Target, a DUF2911 domain-containing protein: MKTLARCTLLALAFATALPAIAQDAPMTDHGKSVNGKPLASPAATAEATLDGKTITIKYNSPRMRGRKIMGDLVPYGKEWRTGANPATILITPVDLKIGDLTVPAGTYTLFTLPSAGEWQFIVSKKTGEWGIPYPAGSDFGRTPMMKRELSSPLEDMTIAFEHTEGNKTQLHVKWETTDVYVPVVAQ

Starting minibinder, 63 residues: MADELADMNDEEFFRFKRRFERTYGSDDSVEEIVDELDFADSLTLEERKALLREAIARVEASQ

Here is the predicted structure of the unmutated complex.
């Protein structure tokens, strides 16, 4: 293995032949810097505190980098892991009402279903995924999202909680000129 | 130069890509490819493999 670090492509080739290497770090690790530099799609966290309980979203934030995003890099009509690298994770210590879903306390994978019209917010029970292929059959539920247009393109895909008040907030997913969101209420 | 990528399923591919990125992800010659693979929802597995083969070739050329 030390020899593999110097002759990396041979090591990578041998590593691809070794199923045991596939059992190392879990896919829920959104990555670390490389030699003090951020990943190409840096790890990010969004948090909201609802009546003293902290809800956490962990993801990797891709950038536009001169590409067309909605309807192109992010196709309409296909489930999207709502970020880059391993799938986006929701961690909640309390039950949440997300749109019309009642989501028990726990850890989930978040997806969206992008659309030229109404997007869907998807909560998946399957964790530890890269999110490709989409883990059909593991949905906890789906709920419609509200959508608005940003006045200028957002270079970095951003997940944020907005309008937090008491036990209520809005969970936003923003990229390019798209801002899609759902209400979230701690139960 | 057996094409070890050829037989990978999705999970094997992404574990390999993650290790490759941890080693070479800051290398300017491969950064754009790594970025594309970070966000590859619109690509097939075979298209992703082709991109990673190109990244590997670039690292080999720079050695």
């Amino acid at each position: 293995m030390k020899t593999l670090a110097r002759c990396t492509l041979l090591a990578l080739a041998f590593a691809t032949a070794l199923p045991a290497i596939a059992q190392d770090a879990p896919m829920t690790d959104h990555g670390k810097s490389v030699n003090g530099k951020p990943l190409a799609s840096p790890a990010a966290t969004a948090e909201a505190t609802l009546d003293g309980k902290t809800i956490t979203i962990k993801y990797n934030s891709p950038r536009m980098r001169g590409r067309k995003i909605m309807g192109d890099l992010v196709p309409y009509g296909k489930e999207w892991r709502t970020g880059a690298n391993p799938a986006t994770i929701l961690i909640t210590p309390v039950d949440l009402k997300i749109g019309d879903l009642t989501v028990p306390a726990g850890t989930y994978t978040l997806f969206t279903l992008p659309s030229a019209g109404e997007w869907q917010f998807i909560v998946s029970k399957k964790t530890g995924e890269w999110g490709i292929p989409y883990p059909a059959g593991s949905d906890f539920g789906r709920t419609p999202m509200m959508k608005r247009e940003l006045s200028s393109p957002l270079e970095d895909m951003t997940i944020a909680f907005e309008h937090t008040e008491g036990n209520k907030t809005q969970l936003h997913v923003k990229w390019e000129t798209t801002d899609v969101y759902v209400p979230v209420v701690a139960q | 130069m057996a094409d070890e990528l050829a037989d990978m399923n999705d999970e094997e591919f992404f574990r390999f890509k993650r290790r490759f990125e941890r080693t070479y992800g800051s290398d300017d010659s491969v950064e754009e490819i790594v970025d594309e693979l970070d966000f590859a929802d619109s690509l097939t597995l075979e298209e992703r493999k082709a991109l990673l083969r190109e990244a590997i070739a670039r690292v080999e050329a720079s050695q």

The site consists mostly of target loops. In the starting model, binder helix 1 touches target I21, M27, D29, L39 and N85, along with a nonpolar patch formed by W130, I132 and P133. Binder helix 2 and the following loop bring acidic side chains to target R65, R67 and R81, while binder F39 rests against target P62, L73, W80, A84 and W175.

All structures and binding outcomes here come from computation, not from experiment. Each variant is built on the current lead, initially the starting design, and compared with it. Residues belong to the binder unless identified as the target's.

## Variant 1

Binding by the F16Y+E31D+D41N variant is predicted to resemble that of the current lead, which stays in place. N41 gives up the salt bridge to target R81 and only grazes nearby residues. The binder shifts, however, and D38 pairs with that arginine instead, which may compensate. D31 settles against target A40, and Y16 makes only glancing contact.

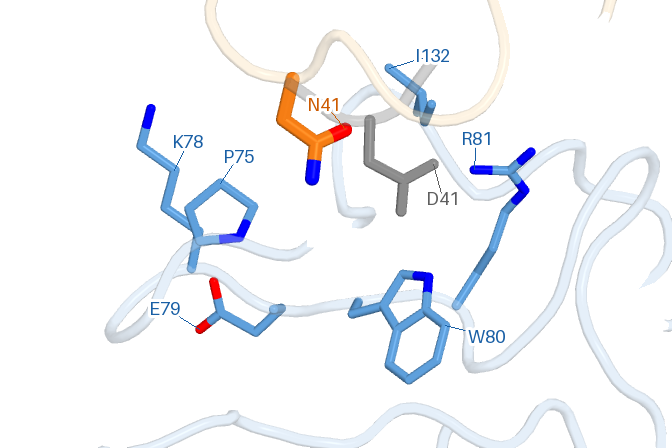
D41N near target K78, E79, R81 and I132, with the old side chain in gray, the new one in orange and target residues in blue. The close-ups each come from a single predicted structure, whose polar contacts are dashed; the text goes by what most predictions agree on, which may be fewer bonds.

## Variant 2

Status of F14V+E21S+R22Q: predicted affinity is diminished, and the variant is dropped. In the lead, F14 lies against target W130 and I132, E21 against target L39, and R22 just reaches target A25, D29 and V34. All the replacements are shorter and might fall short of these partners, but the variant has no reliable modelled placement to show this.

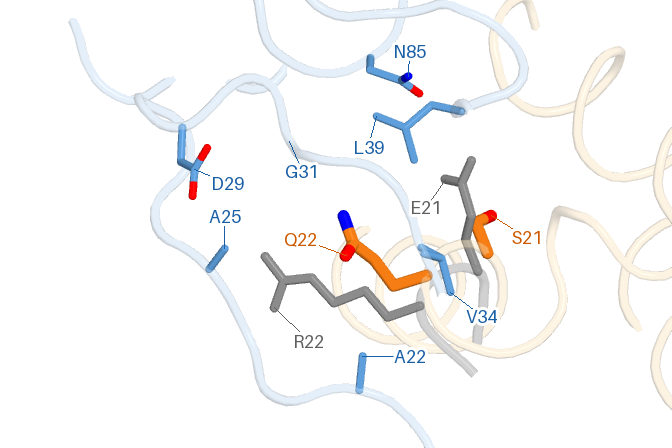
R22Q and E21S with target A25, D29, V34, L39 and N85.

## Variant 3

If R22N+Y24L+I56E were introduced, binding would probably be severely compromised, so the lead is kept. No dependable complex emerges. R22 touches the target only lightly in the lead, and Y24 and I56 have no consistent partner there, so lost contacts explain little. Putting a charge in place of a nonpolar helix 3 residue could disturb the binder's own fold.

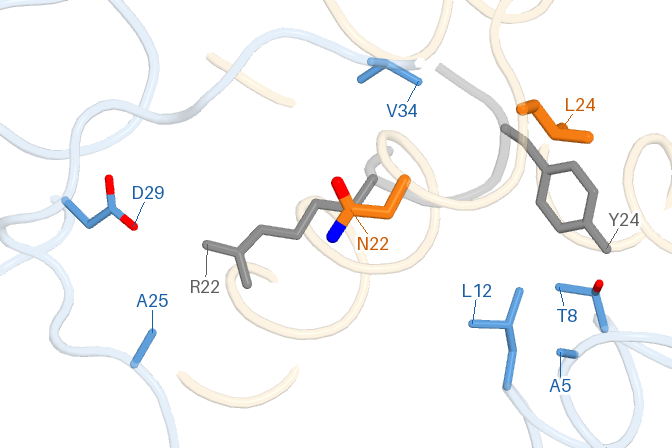
R22N and Y24L laid onto the earlier design's pose, near target L12, A25, D29 and V34.

## Variant 4

Introduce F39V and the prediction is an improvement in binding, making this the current lead. Valine keeps the contacts with target P62 and L73, gives up those with W80, A84 and W175, and the binder repositions. Since this substitution acts alone, a reasonable inference is that the ring is too bulky here and a compact nonpolar group lets the binder seat better.

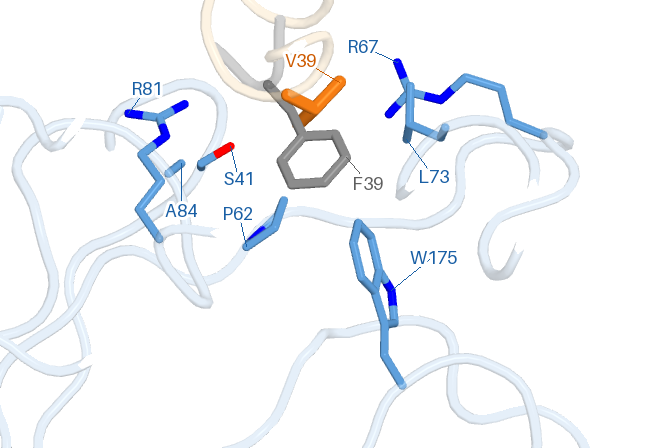
F39V among target P62, L73, A84 and W175.

## Variant 5

Binding by the K17L+R19M+E31Q variant is expected to trail that of the current lead, which is retained. In the lead, R19 runs along target residues 21–24 and pairs with D24, while E31 pairs with target R65. M19 keeps only target A22, and Q31 moves to target A40. L17, like K17, skims target N85. The pose changes and T23 also loses its contacts. Removing the charge pairs plausibly costs more than the new D38 bridge to target R81 returns.

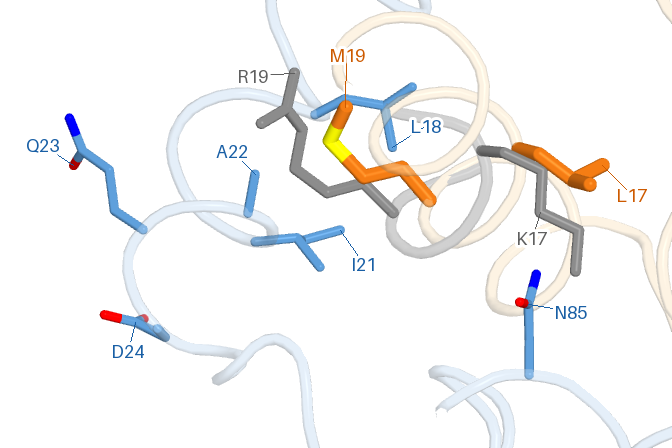
R19M and K17L with target I21, A22, Q23, D24 and N85.

## Variant 6

Status of S26M: computed affinity is diminished, and the lead is unchanged. The loop serine only brushes target N35 and K37, whereas methionine lies against target K37, L39 and A40. R22 gains a salt bridge to target D29 but loses its hydrogen bond to the target Q23 backbone, and R19 stops packing against target I21 and D24. The extra local contact seems to come at the expense of helix 1.

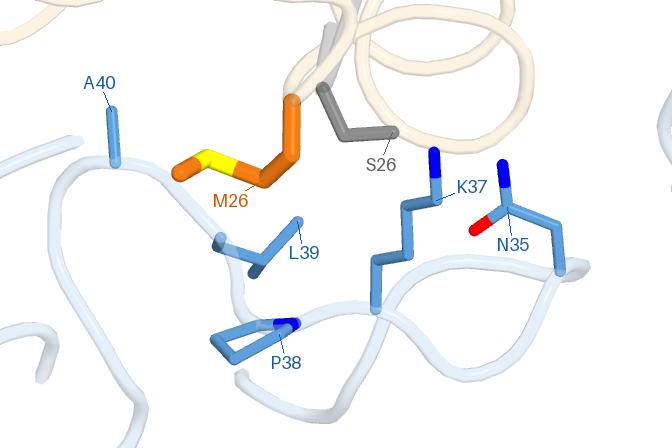
S26M beside target N35, K37, L39 and A40.

## Variant 7

If S26M+S42Q+E54K were introduced, binding would probably be improved, and this variant becomes the current lead. The substituted residues contribute little directly: M26 now only grazes target N35 and K37, Q42 grazes target L73, and position 54 has no regular partner. In a shifted pose, R15 hydrogen-bonds to the backbone of target A22 and A25, and E21 to that of target A40, though R19 loses its bridge to target D24.

Because S26M alone is unfavorable, the gain presumably comes from the other substitutions or from the combination.

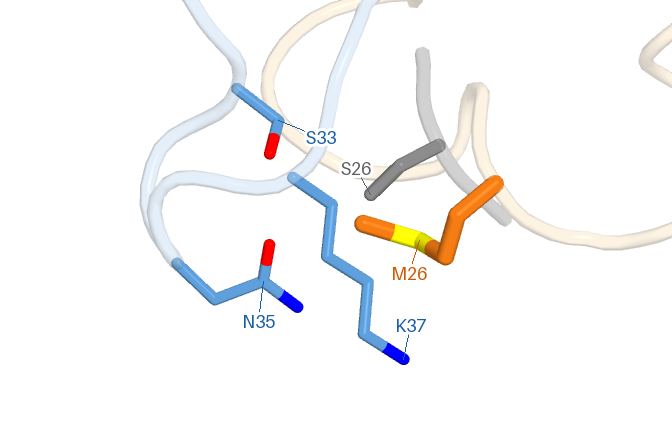
S26M near target S33, N35 and K37.

## Variant 8

Introduce E11K+D35P+D38E and the model gives a steep decline in binding, so none is adopted. The binder cannot be placed reliably. In the lead, D35 forms salt bridges with target R65 and R67, D38 hydrogen-bonds to target S41 and R81, and E11 hardly reaches target M27. Proline removes a charge and tends to break helices, making D35P a natural suspect, although the longer E38 could also fit poorly.

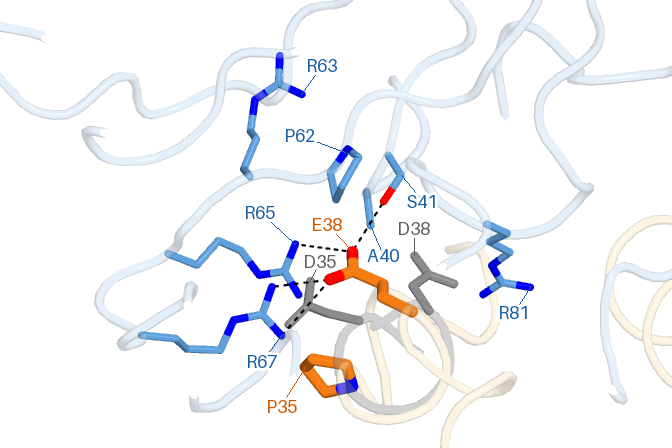
D38E and D35P with target S41, R65, R67 and R81.

## Variant 9

Binding by the K17Y+Y24F+A40S variant is predicted to surpass that of the current lead, which it replaces. Y17 loses the lysine's hydrogen bond to target N85 but stays against target W130, a suitable neighbor for an aromatic ring. F24 finds a nonpolar partner in target L10, and S40 lightly touches target L73, R81 and I132.

As the binder shifts, E21 bonds to target N85 and R19 recovers its bridge to target D24, while the backbone hydrogen bonds gained in variant 7 disappear. No single substitution can be credited.

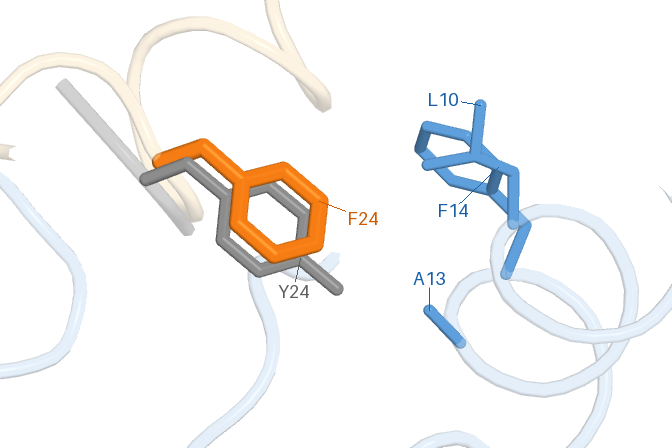
Y24F next to target L10, A13 and F14.

## Variant 10

Status of D38F+R48E+A57G: predicted affinity is sharply diminished, and the lead stands. The variant yields no trustworthy pose. In the lead, D38 sits closely against target N85 and hydrogen-bonds to it and to target R81, a polar setting probably ill suited to a large ring. R48 and A57 only skim target I132 and R6, respectively, but charge reversal and a flexible glycine could also unsettle helix 3.

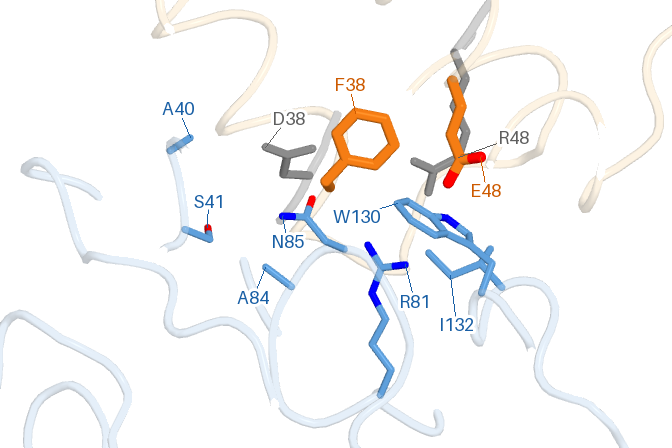
D38F and R48E with target R81, N85, W130 and I132.

## Variant 11

If D10W+M26S were introduced, binding would probably be improved, and the pair is carried forward as the current lead. D10 touches target P133, whereas W10 covers both P133 and I132. A broad aromatic surface should suit this nonpolar patch better than a carboxylate. Position 26 returns to serine, exchanging target S33 for K37. That reversal agrees with variant 6, so either substitution may contribute.

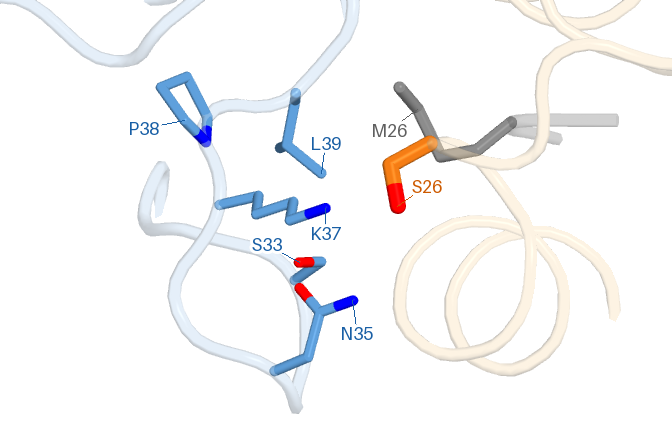
M26S near target S33, N35 and K37.

## Variant 12

Introduce F16I and the expected result is a decline in binding, so F16 stays. The phenylalanine only brushes the target's own F14, while isoleucine rests against target A13. These contacts do not explain the loss. A β-branched residue may be less comfortable in helix 1 than an aromatic one, which would also fit the tolerance of tyrosine in variant 1.

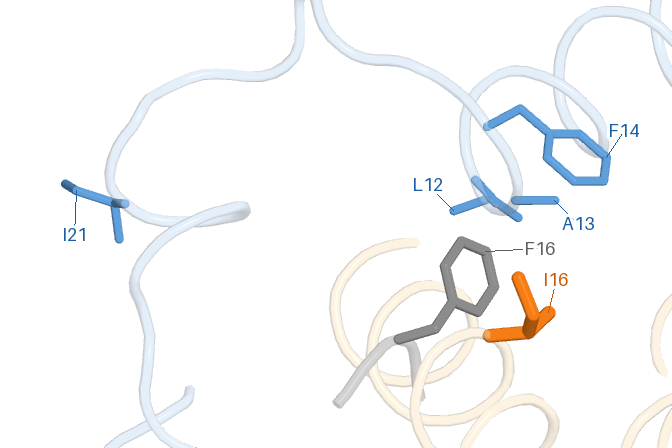
F16I beside target L12, A13, F14 and I21.

## Variant 13

Binding by the E32D variant is predicted to resemble that of the current lead, and E32 is kept. Neither side chain consistently touches the target, and the charge is preserved. Q42 picks up a hydrogen bond to target K78, with no clear effect on the outcome.

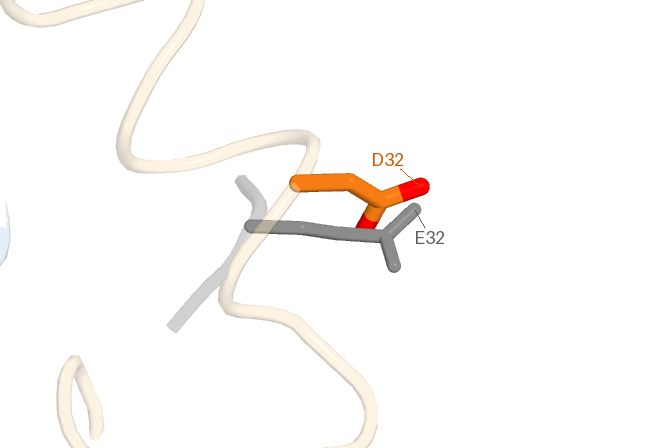
E32D, with no target residue close enough to be drawn.

## Variant 14

Status of R15Y: computed affinity is diminished, and the substitution is discarded. R15 lies against target D24, whereas Y15 lies against target T16, and the binder shifts so that F16 meets target L12. A flexible, positive side chain probably suits the acidic neighbor better, although the lead shows no salt bridge between them.

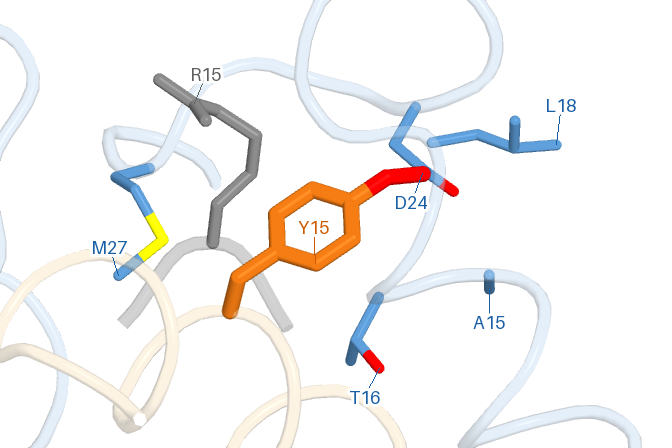
R15Y with target T16, L18, D24 and M27.

## Variant 15

If R22S+R48E+Q63S were introduced, binding would probably be badly compromised, leaving the lead as it is. In the lead, R22 rests on target A25 and hydrogen-bonds to the backbone of target K32 and V34. S22 merely grazes V34. E48 loosens the contact with target I132, and position 63 has no steady partner either way.

The pose moves, separating R19 from target D24, E21 from target N85 and D41 from target I132. New contacts from F14 to target M27 and L37 to target N85 apparently cannot make up for this.

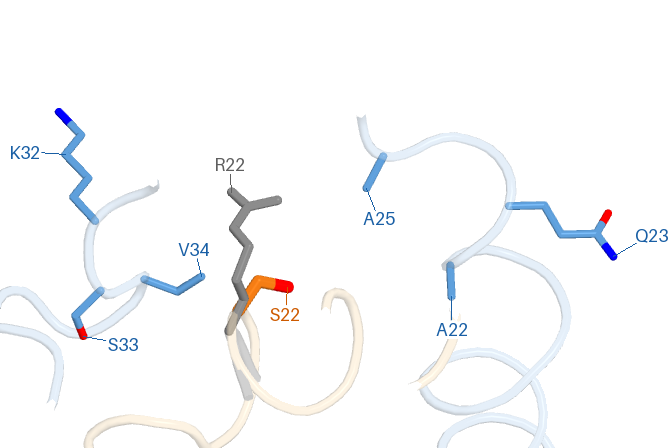
R22S near target A25, K32, S33 and V34.

## Variant 16

Introduce F14Y and the prediction is a large decline in binding, so F14 remains. Tyrosine still lies against target W130 and I132 and even adds a hydrogen bond to W130, so the contacts alone do not account for the drop. One possibility is that burying a hydroxyl in this nonpolar spot costs more than the bond repays.

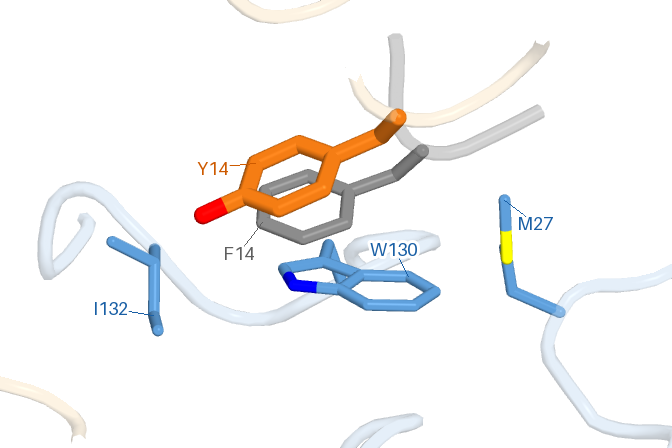
F14Y against target M27, W130 and I132.

## The final design

The best design overall is variant 11: MADELADMNWEEFFRFYRRFERTFGSDDSVEEIVDELDVSDQLTLEERKALLRKAIARVEASQ

It carries D10W+K17Y+Y24F+F39V+A40S+S42Q+E54K relative to the start. Its predicted binding is far better, and its interface is modelled with confidence.

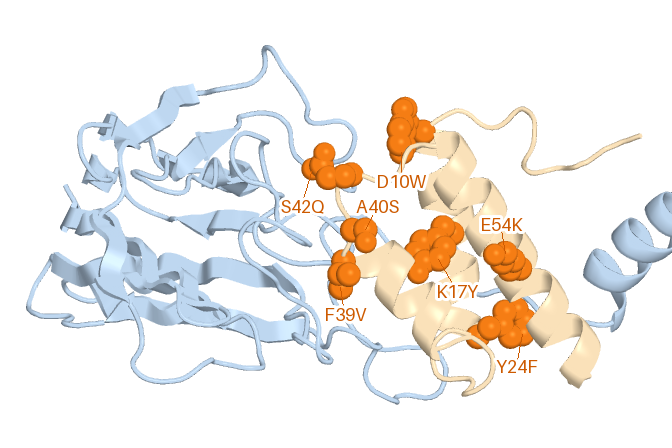
The final complex, with the target in pale blue, the binder in pale orange and side chains that differ from the start as orange spheres.

## What this target wants

The predictions favor aromatic cover for target W130, I132 and P133, supplied by binder W10, F14 and Y17. The evidence is firmest for phenylalanine at position 14, while W10 and Y17 arrive alongside other substitutions. Against target P62 and L73, position 39 does better with compact valine than with phenylalanine.

The favored designs keep arginines on helix 1: R15 and R19 beside target D24, R18 at the target D29 backbone, and R22 at the backbone of target K32 and V34. Every variant that replaces R22 fares worse, though none changes it alone. E21 bonds to target N85.

Acidic residues face the target's arginines, with E31 at R65, D35 at R65 and R67, and D41 at R81. The last appears replaceable when D38 takes over its salt bridge. D38 itself fits closely against target R81 and N85, and both variants that enlarge it do poorly.

The single substitutions argue against tyrosine at 14 or 15, isoleucine at 16 and methionine at 26. Proline at 35 and glutamate at 48 are also suspect, but appear only in combinations. An added contact is not enough by itself, since S26M and F14Y both add contact yet weaken predicted binding.